Biochemist: How does a binder grip exposed strands where glycines, small side chains and polar backbone offer little to wrap around?

The target is Protein ApaG: MATQITDGVKVSVETVYQPEYSNPENEHFMFAYRITIENLGDYSVQLLRRHWHIFDSNGTHREVEGEGVVGQQPIIEPGEQHEYVSGCNLKSDMGTMGGTYQMLREFDGSLFEVNIPKFDLIAPHRLN

The starting minibinder is: QREKFTFEKLSETEEETRYRITDERGDIVIGVFYADGGIAIYDPKNPTPLMHFDSVEVALAFLKLAVKILRAR

The two are predicted to dock like this:
């Protein structure tokens, strides 16, 4: 599990390799991750955009950028959290992910970036 | 262990297409496929998505897990 706090917003990530949905012989390595975003501050924040960097050990880099967390721009009240599960595939058995969320502070309408802690995507070295 | 899912289209707009997705046991999730390529998987009884993805191929691979989560609650 990786955790980082930015301006009172705590982001935690847990990752799990998915052997059932992977095929190493065809360069398909699937990973699930669960993200928890907790508002430790005193004012409501809204998740407006996400920006991911995905590094595959085969030397490639991908970026994913979009509004919200797919179909939602959740408002997270003080002391509350938003949790979701997603997934990513790699062409090799190792890589990393990290990035940022763009948040809106509802009190004054200001924008700020929250770091998503860098986390590893590592498959066990064996056939499934 | 390969599971088969039945997709029943519930609605379609310019922005999204919604499906009722049923496994072989009759367990149901809602899949929302957005025009921008994003996918959200919902518990039918909960307005907050259970999972969401940026790829159809990844989302389809996780349908079995989505049903397991609902069954285990």
């Amino acid at each position: 599990m990786a955790t980082q706090i930015t301006d009172g917003v705590k982001v935690s990530v847990e990752t799990v390799y998915q052997p059932e949905y992977s095929n190493p012989e065809n360069e398909h390595f699937m990973f699930a991750y669960r993200i928890t975003i907790e508002n430790l501050g005193d004012y409501s924040v809204q998740l407006l955009r996400r920006h991911w960097h995905i590094f595959d050990s085969n030397g490639t880099h991908r970026e994913v950028e979009g509004e919200g967390v797919v179909g939602q721009q959740p408002i997270i009240e003080p002391g509350e959290q938003h949790e979701y599960v997603s997934g990513c595939n790699l062409k090799s058995d190792m890589g990393t992910m990290g990035g940022t969320y763009q948040m809106l502070r509802e009190f004054d309408g200001s924008l700020f970036e929250v770091n998503i802690p860098k986390f590893d995507l590592i498959a066990p070295h064996r056939l499934n | 262990q390969r599971e088969k899912f039945t997709f029943e289209k519930l609605s379609e707009t310019e922005e999204e297409t919604r499906y009722r997705i049923t496994d072989e046991r009759g367990d149901i999730v809602i899949g929302v496929f957005y025009a921008d390529g994003g996918i959200a998987i919902y518990d039918p009884k909960n307005p907050t998505p259970l999972m969401h993805f940026d790829s159809v191929e990844v989302a389809l691979a996780f349908l079995k897990l989505a049903v397991k989560i609902l069954r285990a609650r």

Structural biologist: It pairs backbone with backbone, binder His52 against target Val85. Nearby, binder Asp54 forms a salt bridge with target Arg50, and a helix covers target Met30 and Gly87. All structures and outcomes here are computed, with no experiment behind them.

Biochemist: Does the I39A, M51R, V58E variant hold on to the target more tightly?

Structural biologist: Seemingly not; its predicted grip loosens. Binder Met51 originally rests on target Val85, and binder Val58 on target Met30 and Gly87. The variant has no reliable placement, but charges plausibly suit those largely nonpolar contacts poorly.

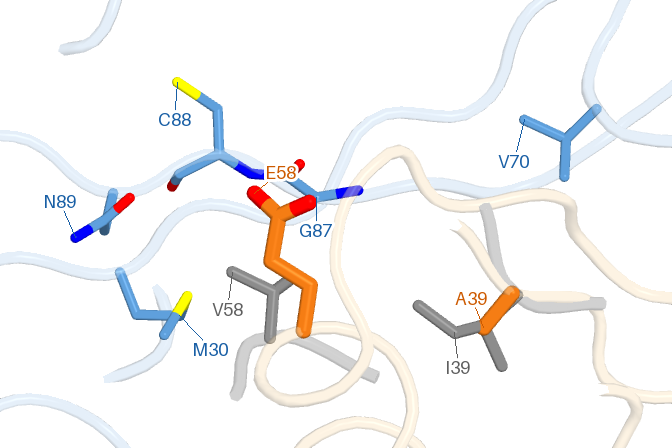
V58E and I39A are overlaid on the earlier pose near target Met30, Val70 and Gly87, with old side chains gray, new ones orange and target residues blue. The close-ups each come from a single predicted structure, whose polar contacts are dashed; the description keeps to bonds found in a majority of the models.

Biochemist: Would the binder bind better or worse after T48N, P49L and H52Y?

Structural biologist: Worse, the prediction says, with no clear pose. Binder Pro49 normally meets target Gln72, while binder His52 hydrogen-bonds to the backbone of target Val69. The longer tyrosine may be unable to reproduce that bond.

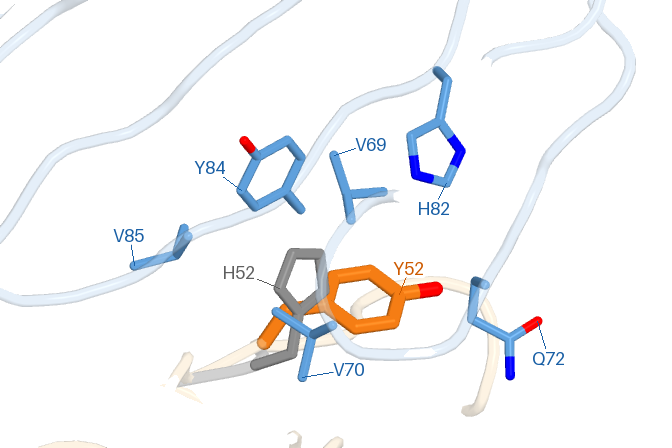
H52Y is shown beside target Val69, Val70 and Tyr84.

Biochemist: Would you expect G38E, H52Y and F53D to help this binder engage the target?

Structural biologist: No, they are expected to hinder engagement. Binder Phe53 covers target Ser86 and Gly87, where aspartate might lose its water without gaining a partner. With tyrosine also present and the placement uncertain, I cannot separate the causes.

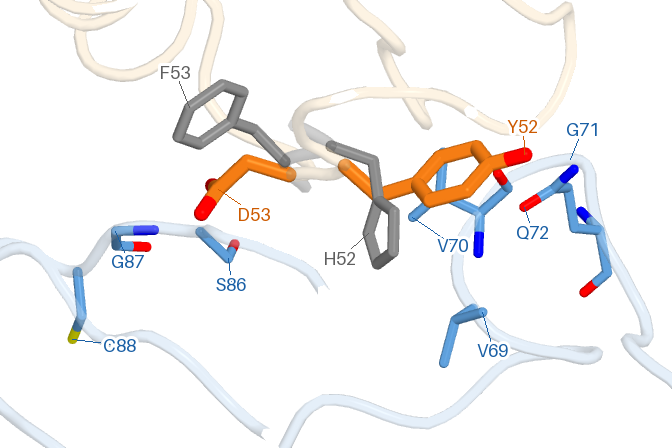
H52Y and F53D are overlaid on the earlier pose near target Val69, Ser86 and Gly87.

Biochemist: Does the I39E, V58T, A61R variant hold on more tightly?

Structural biologist: Seemingly not; its modelled grip weakens, and no dependable pose emerges. On the binder helix, Val58 and Ala61 face target Met30 and Tyr21 respectively. Added polarity and bulk could disturb that fit.

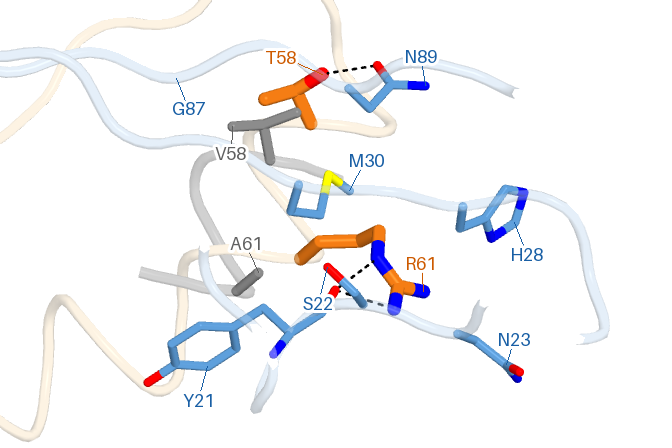
V58T and A61R appear with target Tyr21, Met30 and Gly87.

Biochemist: Is binding better or worse after M51W, F62T and K64S?

Structural biologist: Predicted to be worse. Binder Phe62 spans target Gln18, Met30, Ala32 and Gly87. Threonine is short and less comfortable in a helix, so it may leave that patch uncovered, though the new contacts are unresolved.

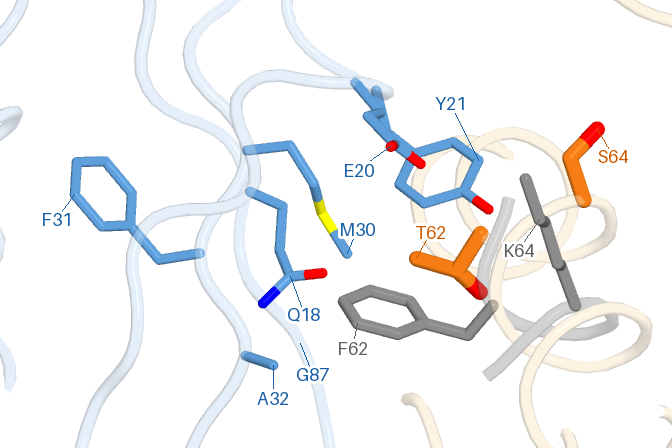
F62T and K64S appear with target Gln18, Glu20, Tyr21 and Met30.

Biochemist: Should M51W, H52W and A61F help engagement?

Structural biologist: No, they are predicted to hinder it. Binder His52 nestles among target Val69, Val70 and Tyr84, and binder Ala61 lies against target Tyr21. Larger rings could crowd both places, but there is no trustworthy pose to check.

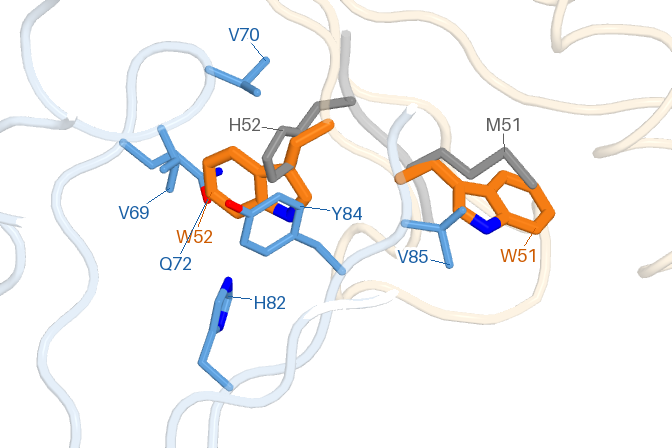
H52W and M51W are shown near target Val70, Tyr84 and Val85.

Biochemist: Do M51R, H52Y and A61L tighten the hold?

Structural biologist: Seemingly not; the computed hold loosens and the placement is again uncertain. The same binder positions change, opposite target Val85, Val69 and Tyr21, so crowding remains plausible. The starting sequence is still the working design.

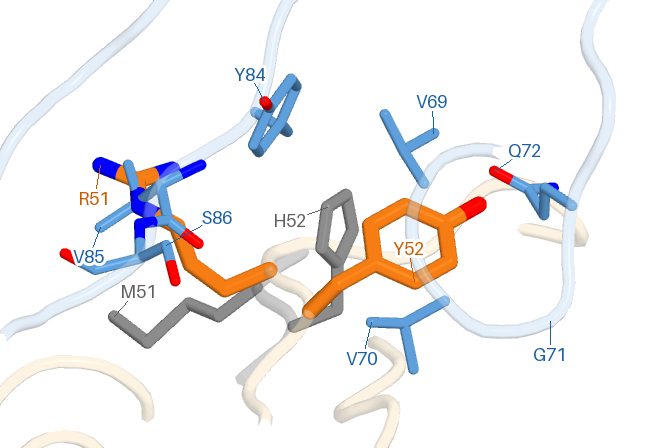
H52Y and M51R are overlaid on the earlier pose near target Val69, Tyr84 and Val85.

Biochemist: Would it bind better or worse after H52Q, F53L and F62L?

Structural biologist: Far better, by prediction, and this becomes the working design. Binder Gln52 keeps histidine's contacts and adds hydrogen bonds to target Gln72 and the backbone of target Val70. Its flexible amide, both donor and acceptor, seems suited to this loop.

The leucines cover less than the phenylalanines: binder Leu53 keeps target Ser86, while binder Leu62 meets target Met30 and Tyr21, and both leave target Gly87. Binder Glu57 also gains a hydrogen bond to target Asn89. The credit belongs to the replacements together.

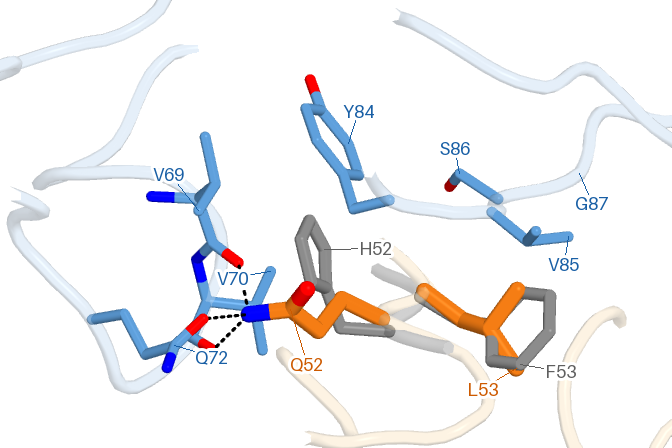
H52Q and F53L appear with target Val69, Val70, Gln72 and Ser86.

Biochemist: Would you expect Y34Q, L50I and D54E to help?

Structural biologist: No, predicted engagement falls sharply. Binder Tyr34 lies over target Val70 and Gly71, whereas glutamine finds no lasting contact. Binder Ile50 stays marginal, and binder Glu54 retains the salt bridge to target Arg50. Losing the ring may matter, as may lengthening the acid.

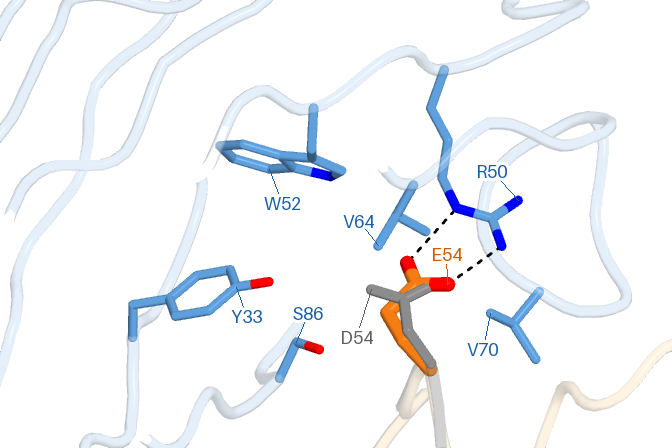
D54E is shown beside target Arg50 and Val64.

Biochemist: Does the I39Y, V58L, K68Q variant grip more tightly?

Structural biologist: Seemingly not; its predicted grip is far looser, without a credible pose. Binder Val58 fits against target Met30, Gly87 and Cys88, perhaps too closely for leucine. Neutral glutamine also cannot preserve binder Lys68's salt bridge with target Glu20.

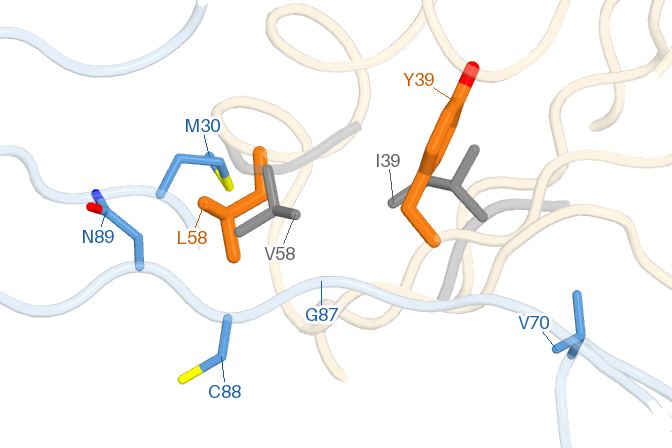
V58L and I39Y appear with target Met30, Val70 and Cys88.

Biochemist: Better or worse after L50V and K64G?

Structural biologist: Much better in the prediction, so both replacements join the working design. Binder position 50 only grazes target Val85 either way. Binder Lys64 leans on target Tyr21, whereas glycine hydrogen-bonds to it through the backbone. Binder Ala61 and Leu65 gain contacts with target Met30 and Gln18 respectively, suggesting that the helix settles more snugly.

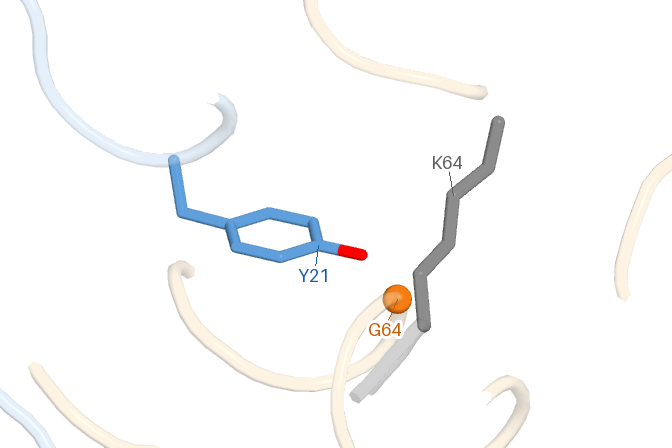
K64G is shown beside target Tyr21.

Biochemist: Would I28V, A40N and L62N help it engage?

Structural biologist: No, they are expected to hinder it greatly. Binder Ile28 and Ala40 have little or no target contact, but binder Leu62 sits against target Tyr21 and Met30. Polar asparagine probably serves that greasy patch poorly, although the variant cannot be placed reliably.

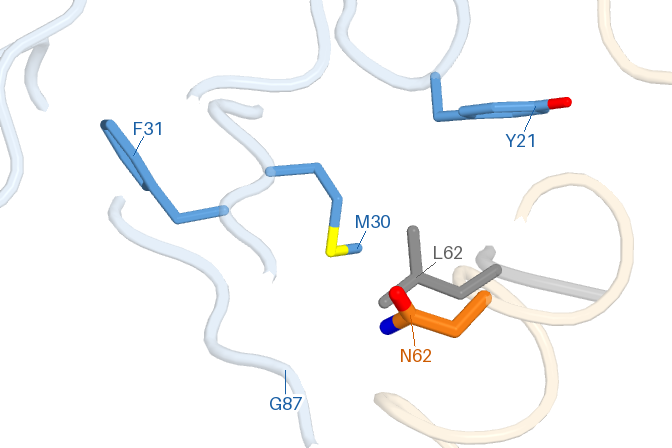
L62N appears with target Tyr21 and Met30.

Biochemist: Does the E57Q, A61Y variant hold on more firmly?

Structural biologist: Seemingly not; its modelled hold weakens greatly. Binder Tyr61 reaches target His28 as well as Met30, but binder Val58 loses target Cys88, and binder position 57 loses its faint contacts. The ring may prop the helix away even while touching more itself.

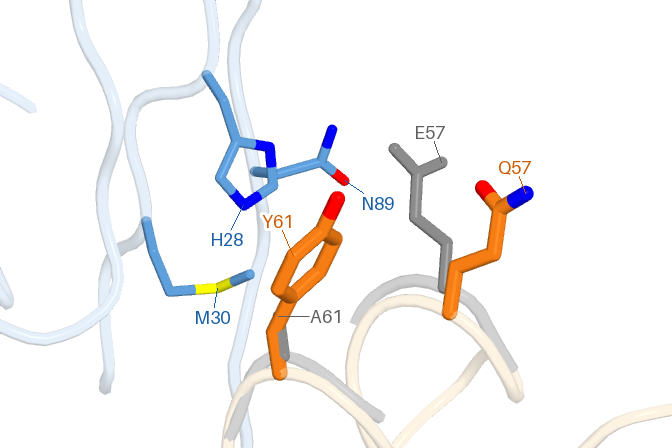
A61Y and E57Q appear with target His28, Met30 and Asn89.

Biochemist: Would binding be better or worse with L53S, G64Y and K68W?

Structural biologist: Far worse, as computed, with no convincing pose. This step shrinks the binder side chain covering target Ser86, adds bulk beside target Tyr21 and removes the charge paired with target Glu20. Any of these could contribute.

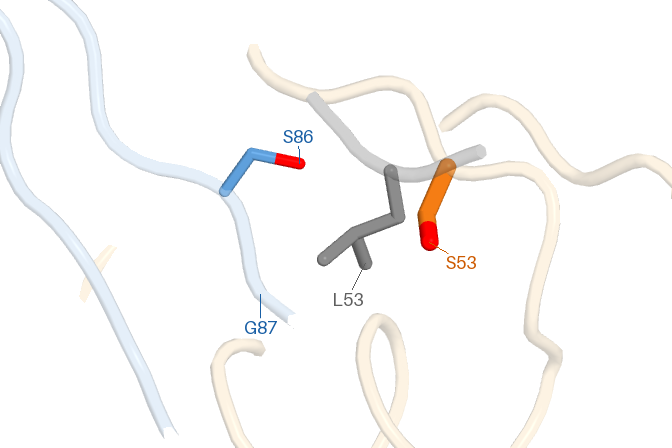
L53S is shown near target Ser86 and Gly87.

Biochemist: Would you expect Q1N, I39V and A61G to help?

Structural biologist: Yes, they are predicted to help, and all enter the working design. Binder Asn1 has no stable contact, binder Val39 still just brushes target Val70, and binder Gly61 touches target Met30 less than alanine does. These contacts do not explain the gain.

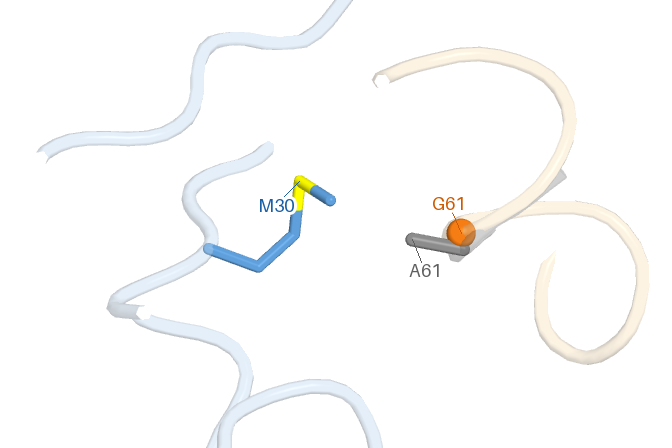
A61G is shown beside target Met30.

Biochemist: Does the V39I, A40K, D54E variant hold on more tightly?

Structural biologist: Seemingly not; its predicted grip loosens greatly. Binder Lys40 adds hydrogen bonds to target Gln72 and the backbone of target Val70, and binder Glu54 keeps the salt bridge. However, binder Tyr34 loses target Gly71, binder Pro49 loses target Gln72, and binder Gln52 loses its bond to target Val69. The lysine may gain its bonds at its neighbours' expense.

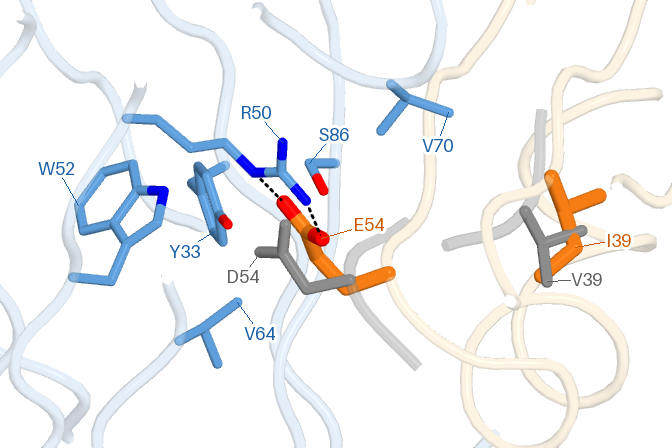
D54E and V39I appear with target Arg50, Val64 and Val70.

Biochemist: Which design ranks highest overall?

Structural biologist: The one carrying Q1N, I39V, L50V, H52Q, F53L, A61G, F62L and K64G. Its interface is confidently modelled, and it is predicted to bind far better than the start.

Its sequence is: NREKFTFEKLSETEEETRYRITDERGDIVIGVFYADGGVAIYDPKNPTPVMQLDSVEVALGLLGLAVKILRAR

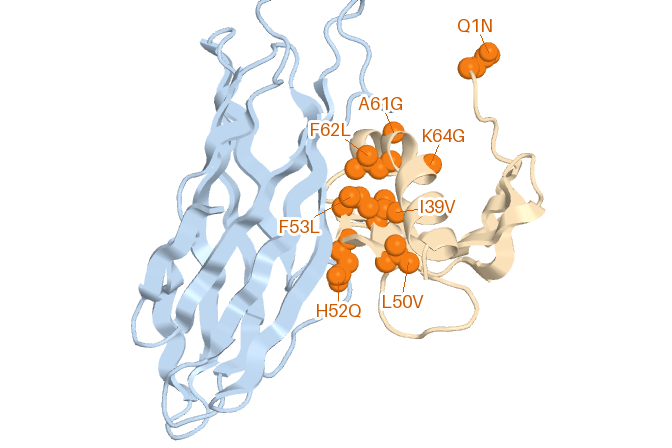
The whole complex shows the target in pale blue and the binder in pale orange, with side chains that differ from the start as orange spheres.

Biochemist: What does this target want from a binder, then?

Structural biologist: The predictions favor a strand paired with target Val85, with binder Gln52 hydrogen-bonding into the target loop from Val69 to Gln72. Binder Tyr34, Pro49, Met51 and Leu53 supply the surrounding packing. Binder Asp54 and Lys68 provide opposite charges for target Arg50 and Glu20, and binder Glu57 offers an acceptor to target Asn89.

Along the binder helix, they favor modest hydrophobic side chains at Val58, Leu62 and Leu65, with glycines at 61 and 64 near target Met30 and Tyr21. They disfavor combinations that put large rings at binder positions 52, 61 or 64, put polar groups at 53, 58 or 62, or lengthen the acid at 54. Because the replacements come in groups, each preference is an inference, but an added contact is best judged by what happens to the contacts around it.